Editing a minibinder against an RlpA-like double-psi beta-barrel protein

The target was the RlpA-like protein double-psi beta-barrel domain-containing protein from Tieghemiomyces parasiticus.

Target sequence: MTSILTPPIVAATKTVPAFRQEDHVMVGSCNIRCEPGSLWISLGSAEMQNPPNPNSNPKCGKLATVTFDGGPPLNLTITDTCDDCGHNGYAVAVSGAAAKALGPKFMALDRPDITYSINS

Starting binder sequence: ISEEDLKGLKVKLVVIRPDGSVEVERKIFESLEELEKFANAKLKKLPPGYQLKVNVEFKNGMPMSQIRNGGSGEKFNFEPALKLLKQNQ

Structure prediction before any mutation:
């Protein structure tokens, strides 16, 4: 394969507060069933930019890569729109399983900052 | 999920304005039909650029949400999402 790649247009990375959600079976604005223990993220309304039919949002089912405190990246499935999360519509919520995977330092904080970018 | 789980719905309705500010209303509904009527009436009054997010917590704690844009002509219909929640896997 190629030895030199121009970087793709990089999705902007953002550092935003993250809420933790309780771990339960759920269906959010993407109309995707999420099992308990699954790794998902609810993006802020400003990032989601929901079309008239939010189930048709091209972000639904895609991955967001999240880091916390310089730690290893975690891939979370985009399944929902965070409505009252603040930060000009860019704060996020992460699943309970995702919060545990981010580690005990994340779990000890109320609304820790995370850095995310959206993948393909 | 039982018929009893579909009553006493704890609902958070969030109006999201174009500037990103929100207005939150919390209400209990006795059925999804009652919720749909209320949410669709509220949505009908919202101009383009506004969004309404409806967050439902069923009695068993199970969450469900939908969002719709003002001025879109779309309506809330919770039946497809409920079908997904009823699937045991």
């Amino acid at each position: 394969m190629t030895s030199i790649l121009t970087p793709p247009i990089v999705a902007a990375t953002k550092t935003v507060p993250a809420f933790r959600q309780e771990d339960h079976v759920m269906v959010g604005s993407c109309n995707i069933r999420c099992e308990p223990g699954s790794l998902w993220i609810s993006l802020g309304s400003a990032e989601m930019q929901n079309p008239p039919n939010p189930n048709s949002n091209p972000k639904c089912g895609k991955l967001a890569t999240v880091t916390f405190d310089g730690g290893p990246p975690l891939n979370l499935t985009i399944t929902d729109t965070c409505d009252d999360c603040g930060h000009n519509g860019y704060a996020v919520a992460v699943s309970g399983a995702a919060a545990k995977a981010l580690g005990p330092k994340f779990m000890a904080l109320d609304r820790p900052d995370i850095t995310y970018s959206i993948n393909s | 999920i039982s018929e009893e789980d579909l009553k006493g719905l704890k609902v958070k309705l969030v109006v999201i304005r174009p500037d990103g500010s929100v207005e939150v209303e919390r209400k209990i509904f006795e059925s999804l039909e009652e919720l749909e009527k209320f949410a669709n009436a509220k949505l009908k009054k919202l101009p383009p650029g506004y969004q309404l997010k409806v967050n439902v917590e069923f009695k068993n704690g199970m969450p469900m949400s939908q969002i719709r844009n003002g001025g879109s002509g779309e309506k809330f219909n919770f039946e497809p999402a409920l079908k997904l929640l009823k699937q045991n896997q």

Every structure here was modeled, and every binding effect should be read as a prediction rather than a measurement.

The first edit, E74L, replaced a glutamate in a binder loop that lay against the target's P52 and N53. With E74L applied, predicted binding was enhanced, and this variant became the parent, the design on which further edits were made. The leucine touched target N53 but no longer P52, so the contacts did not explain the gain. Possibly an uncharged side chain was easier to shield from water there.

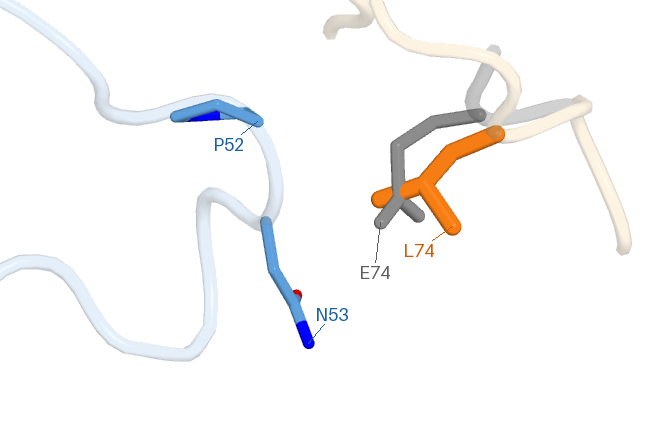
E74L beside target P52 and N53, with the old side chain in gray, the new one in orange and target residues in blue. These views use one predicted model apiece and draw its polar contacts as dashes; the text goes by what most predictions agree on, which may be fewer bonds.

P63R changed a proline in the binder's fourth strand that rested on target H24 and M26 and formed a backbone hydrogen bond with V27. Predicted affinity went up, and the edit was carried forward. The arginine hydrogen-bonded to target H24, and its backbone paired with V25 as well as V27. Nearby, binder G61 took over from N60 in bonding to H24. Proline has no backbone NH to donate, so replacing it probably let the strand pair more fully with the target.

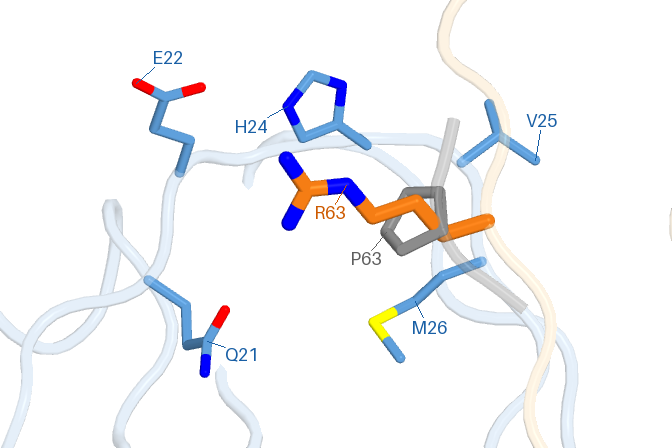
P63R with target H24, V25 and M26.

Further along that strand, S65D replaced a serine that paired with the backbone of target V27 and hydrogen-bonded to D80. Far weaker binding was computed for S65D, and the parent was retained. The variant could not be placed reliably on the target. The likely cause was that a hydroxyl able to donate a hydrogen bond to D80 had become a negative charge that would repel it.

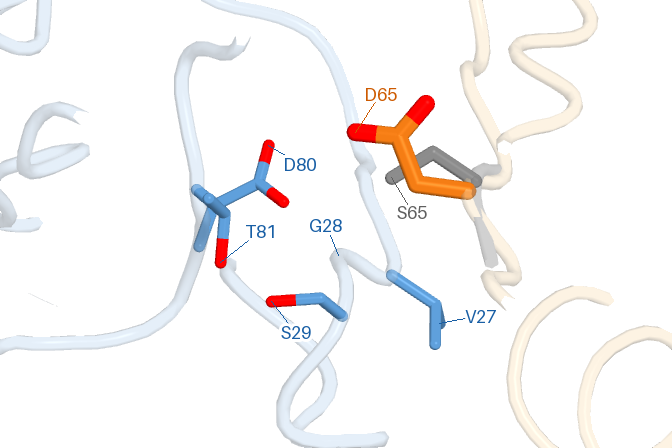
S65D with target V27, D80 and T81.

I67L and N69L came together, both in the fourth strand. Binder I67 sat against target N50, P54 and T81, while N69 hydrogen-bonded to the backbone of N50. The pair outperformed the parent in predicted binding, and both edits were kept. Binder L67 had the same neighbors as the isoleucine, and L69 traded the hydrogen bond for packing against target P51 and P52. Proline rings offer a nonpolar surface that plausibly suited leucine, although this variant could not apportion the credit.

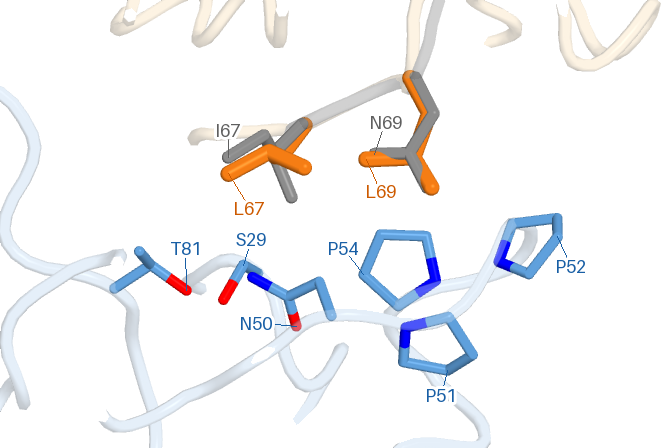
I67L and N69L with target N50, P51, P52, P54 and T81.

The next variant combined V14A and K53R. Binder V14, in the first strand, touched target D83. K53, in the third, formed salt bridges with target D80 and D83 and hydrogen-bonded to the backbone of T81. Predicted affinity showed a steep decline, and neither edit was kept. The arginine preserved those polar links, but the alanine had no lasting contact. Binder K12 and N55 also lost their bonds to target D83, and I16 left S45. The network around D83 seemed to have loosened, through either edit or both.

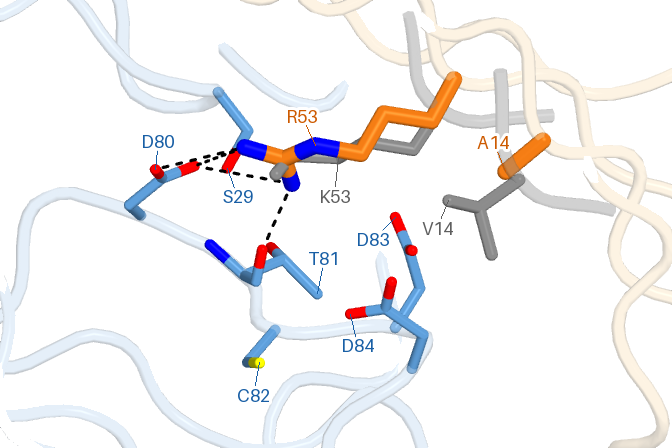
V14A and K53R with target D80, T81, D83 and D84.

Consider next M62I and A81G, which changed a fourth-strand methionine touching target V25 and a second-helix alanine touching target V27. Together they greatly worsened predicted binding and were discarded. No dependable model of the complex emerged. Glycine removes a methyl group and tends to destabilize helices, while isoleucine branches close to the backbone and may have fitted poorly, but the two effects could not be separated.

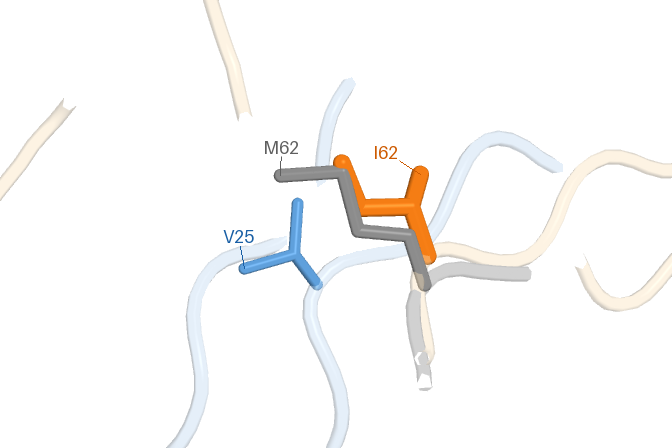
M62I near target V25, with the variant laid onto the parent's pose.

L69G removed the binder side chain that covered target P51 and P52. With this edit applied, predicted binding was reduced, so the leucine stayed. The glycine made a backbone hydrogen bond with target P52, but the packing was gone. Both asparagine and glycine had now offered a hydrogen bond here in designs predicted to be weaker, suggesting that nonpolar cover for the prolines mattered more.

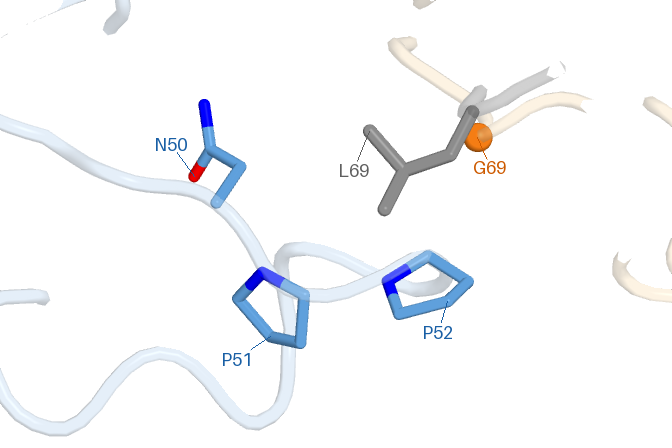
L69G with target N50, P51 and P52.

K53R was then made alone, at the binder lysine that engaged target D80, T81 and D83. Predicted affinity went down sharply, and the lysine was retained. This time the binder found no convincing position on the target. K53R was therefore damaging even without V14A. Arginine keeps the positive charge, but its broad, flat tip may not have suited a site arranged around lysine's compact amino group.

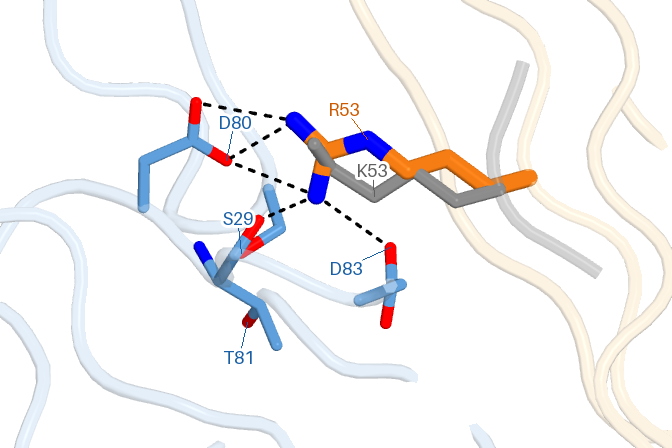
K53R with target D80, T81 and D83.

I16K replaced an isoleucine in the binder's first strand that leaned on target S45 and D83. Weaker binding was computed, and the edit was dropped. The lysine hydrogen-bonded to target S45 but left D83, while binder K12 and K53 lost their salt bridges to D83 and N55 lost its hydrogen bond. Another positive charge near an aspartate might look attractive, yet here it apparently disturbed the partners already in place.

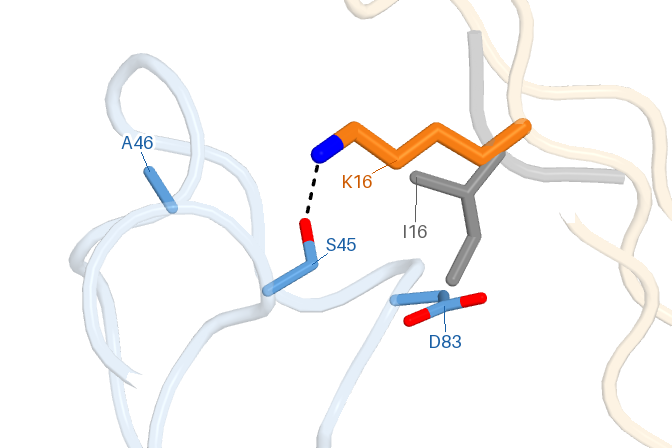
I16K with target S45, A46 and D83.

R63T changed the binder arginine that bonded to target H24 and paired with the backbone of V25 and V27. The variant roughly matched the parent in predicted binding and was not adopted. Threonine reproduced all of these interactions. The earlier gain at this position therefore probably owed little to arginine's charge or length, and more to a free backbone NH and perhaps a polar group for H24.

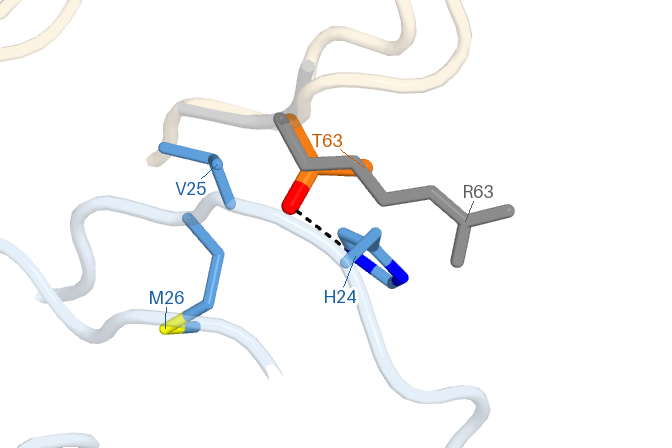
R63T with target H24, V25 and M26.

M62R replaced the neighboring binder methionine, which lay on target V25. Predicted affinity showed little departure from the parent, so methionine stayed. The arginine still touched V25, presumably through its hydrocarbon stem, although it brought a positive charge close to target R33. Any repulsion seemed mild or was offset, and the position appeared tolerant of a long, flexible side chain.

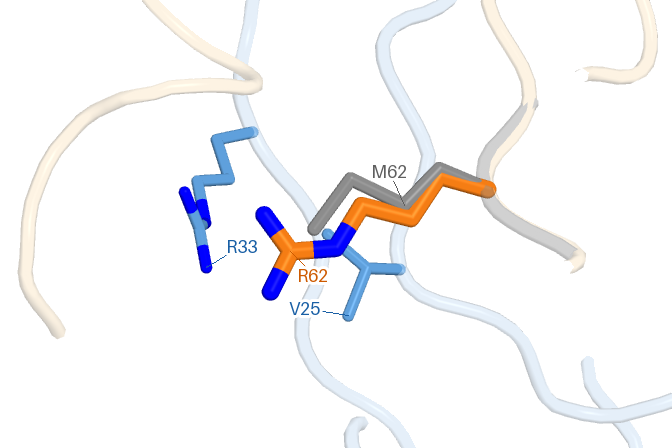
M62R with target V25 and R33.

Consider A81K and L84F, both in the binder's second helix. A81 touched target V27, while L84 rested against V27 and N31 and hydrogen-bonded through its backbone to R33. The pair made predicted binding much worse and was set aside. The lysine added hydrogen bonds to target N31 and the backbone of G28, and the phenylalanine extended its packing to I32 and R33, but the backbone bond to R33 disappeared. The extra bulk of one or both may have kept the helix from seating properly despite the new contacts.

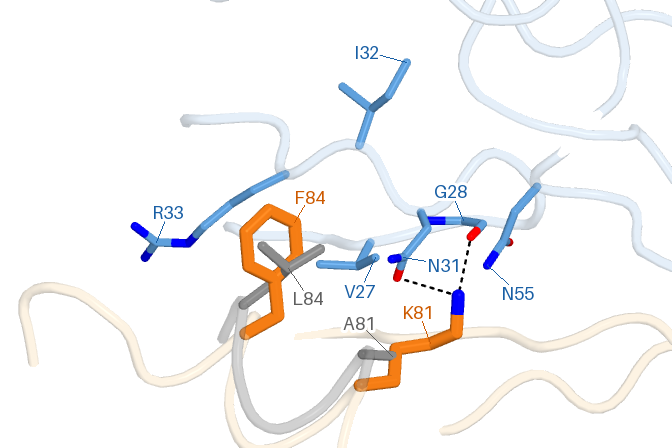
A81K and L84F with target V27, G28, N31, I32 and R33.

S72I changed a binder loop serine that only grazed target P52. With S72I applied, predicted binding was essentially maintained, and the parent stood. The isoleucine settled against P52, while binder L74, which touched that proline in the parent, no longer did. One nonpolar contact may simply have replaced another.

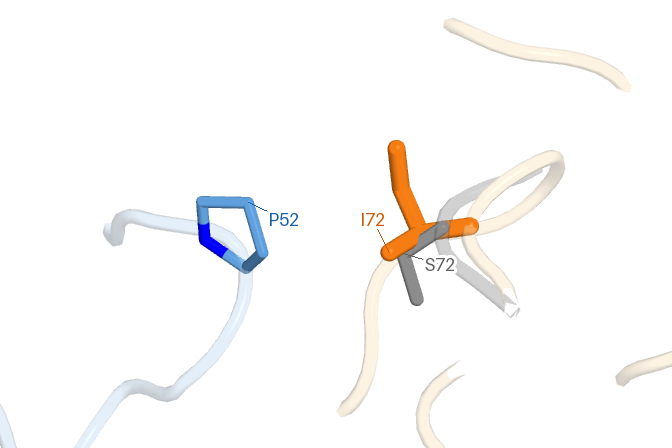
S72I beside target P52.

L67S replaced the fourth-strand binder leucine nestled among target N50, P54 and T81. Predicted affinity fell a long way, and the edit was rejected. The modeling gave no trustworthy bound arrangement. Isoleucine and leucine had both filled this spot, so a small polar serine probably left too much of it empty.

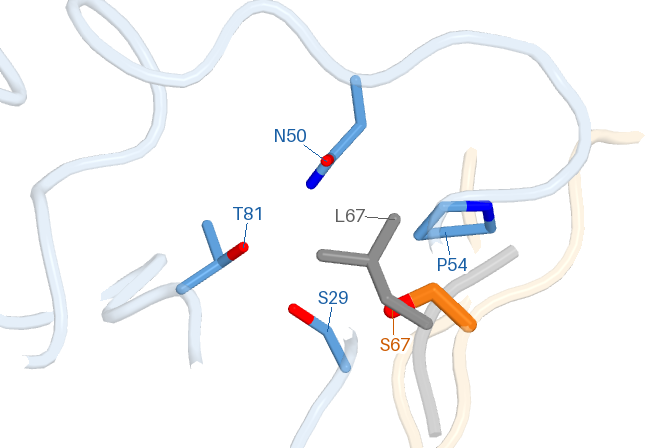
L67S with target S29, N50, P54 and T81.

K53D and L74Q were tried together. Binder K53 bridged target D80 and D83, and L74 lay against target P52 and N53. Much weaker binding was computed, and neither edit was carried forward. The binder shifted on the target, leaving the aspartate only brushing target L63 and T77 and the glutamine without a stable partner. Binder K12, I16 and V22 also lost contacts. Placing a negative charge between target aspartates was the likeliest cause, although L74Q was not tested alone.

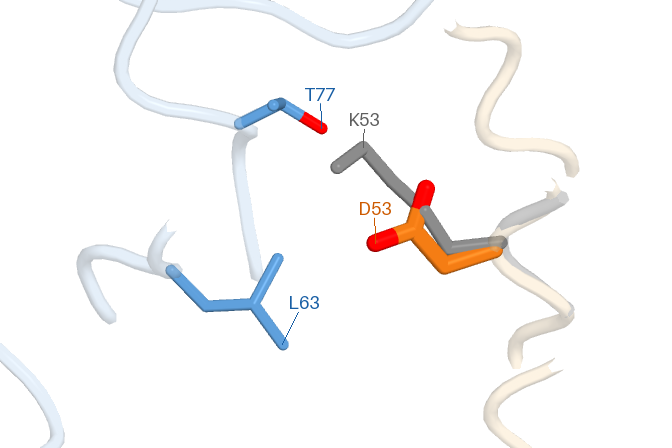
K53D with target L63 and T77, with the parent binder laid onto the variant's pose.

L67P returned to the binder leucine in contact with target N50, P54 and T81. This variant fell far short of the parent in predicted binding, so leucine remained. The proline touched target S29 and P54 but missed N50 and T81, and binder I16 lost contact with S45. Although nonpolar, proline was probably too short to fill the site, and its constrained backbone may have distorted the strand.

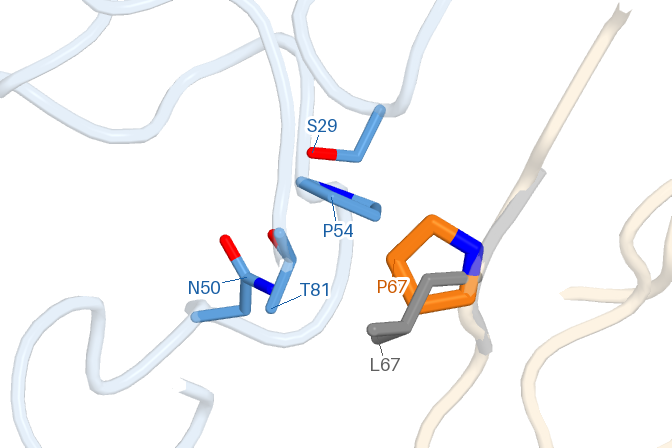
L67P with target S29, N50, P54 and T81.

L85K changed a leucine in the binder's second helix that covered target V25, M26 and V27 and made a backbone hydrogen bond to R33. Predicted affinity showed a large decline, and the edit was discarded. No credible placement was found for the binder. Burying a charge against this nonpolar stretch, with the positive R33 nearby, was probably too costly.

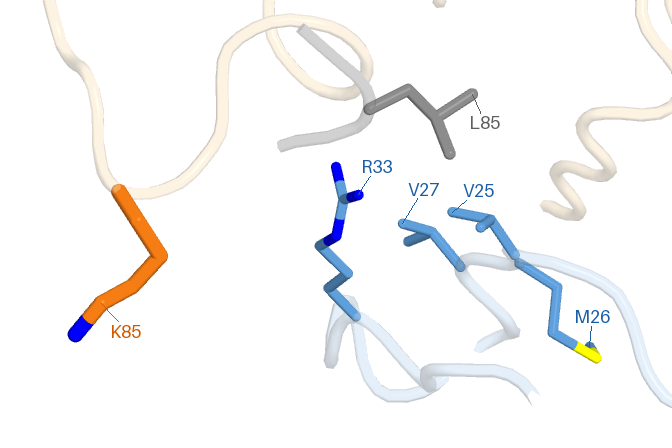
L85K with target V25, M26, V27 and R33, with the variant laid onto the parent's pose.

Consider K86Q, at the adjacent helix position, where the binder's lysine made only glancing contact with target R33. It left predicted binding about the same and was not kept. The glutamine remained just as peripheral, which likely explained why removing the charge mattered so little.

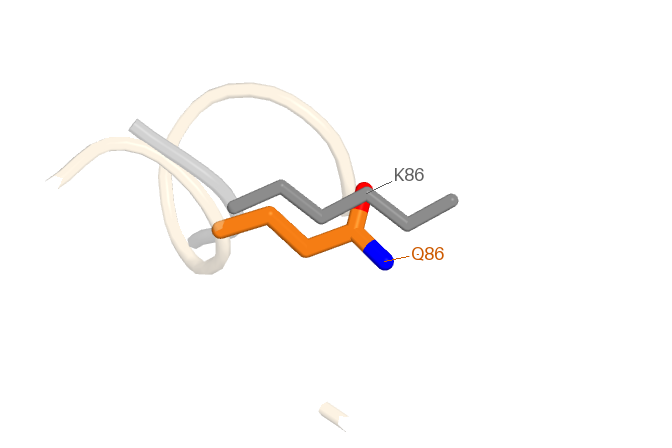
K86Q, with no target residue close enough to be drawn.

The best design overall carried E74L, P63R, I67L and N69L. It was predicted to bind far better than the starting design, and its interface was modeled with confidence.

Final binder sequence: ISEEDLKGLKVKLVVIRPDGSVEVERKIFESLEELEKFANAKLKKLPPGYQLKVNVEFKNGMRMSQLRLGGSGLKFNFEPALKLLKQNQ

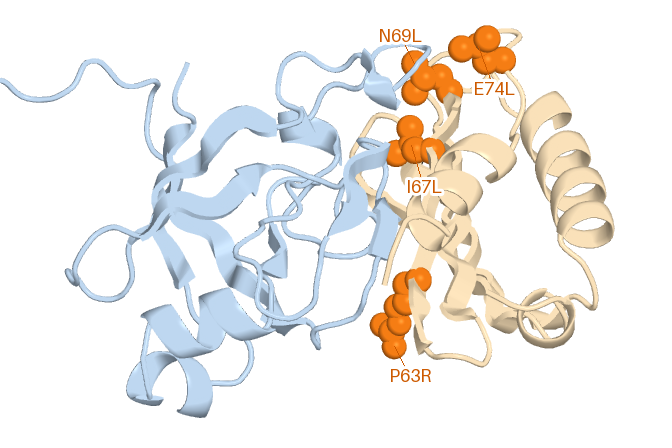
The final complex, with the target in pale blue, the binder in pale orange and side chains that differ from the start as orange spheres.

The predictions favored a binder whose fourth strand paired with the target's backbone at V25 and V27. That called for a residue other than proline at binder position 63, where arginine and threonine served equally, and for serine rather than aspartate at 65, facing target D80. At the target's acidic loop, they favored lysine specifically at binder position 53, with K12, V14, I16 and N55 left in place around target D83.

Elsewhere the predictions favored nonpolar side chains of the right size: leucine at binder position 67 against target N50, P54 and T81, leucines at 69 and 74 along target P51 to N53, and leucine at 85 over target V25 to V27. Binder A81 and L84 were best left unchanged, though they were only tested in paired edits. Positions 62, 72 and 86 tolerated the single edits tried, without gain. The changes to avoid were negative charge facing the target's aspartates, lysine at binder positions 16 or 85, shrinking the leucines at 67 or 69, and proline in the pairing strand.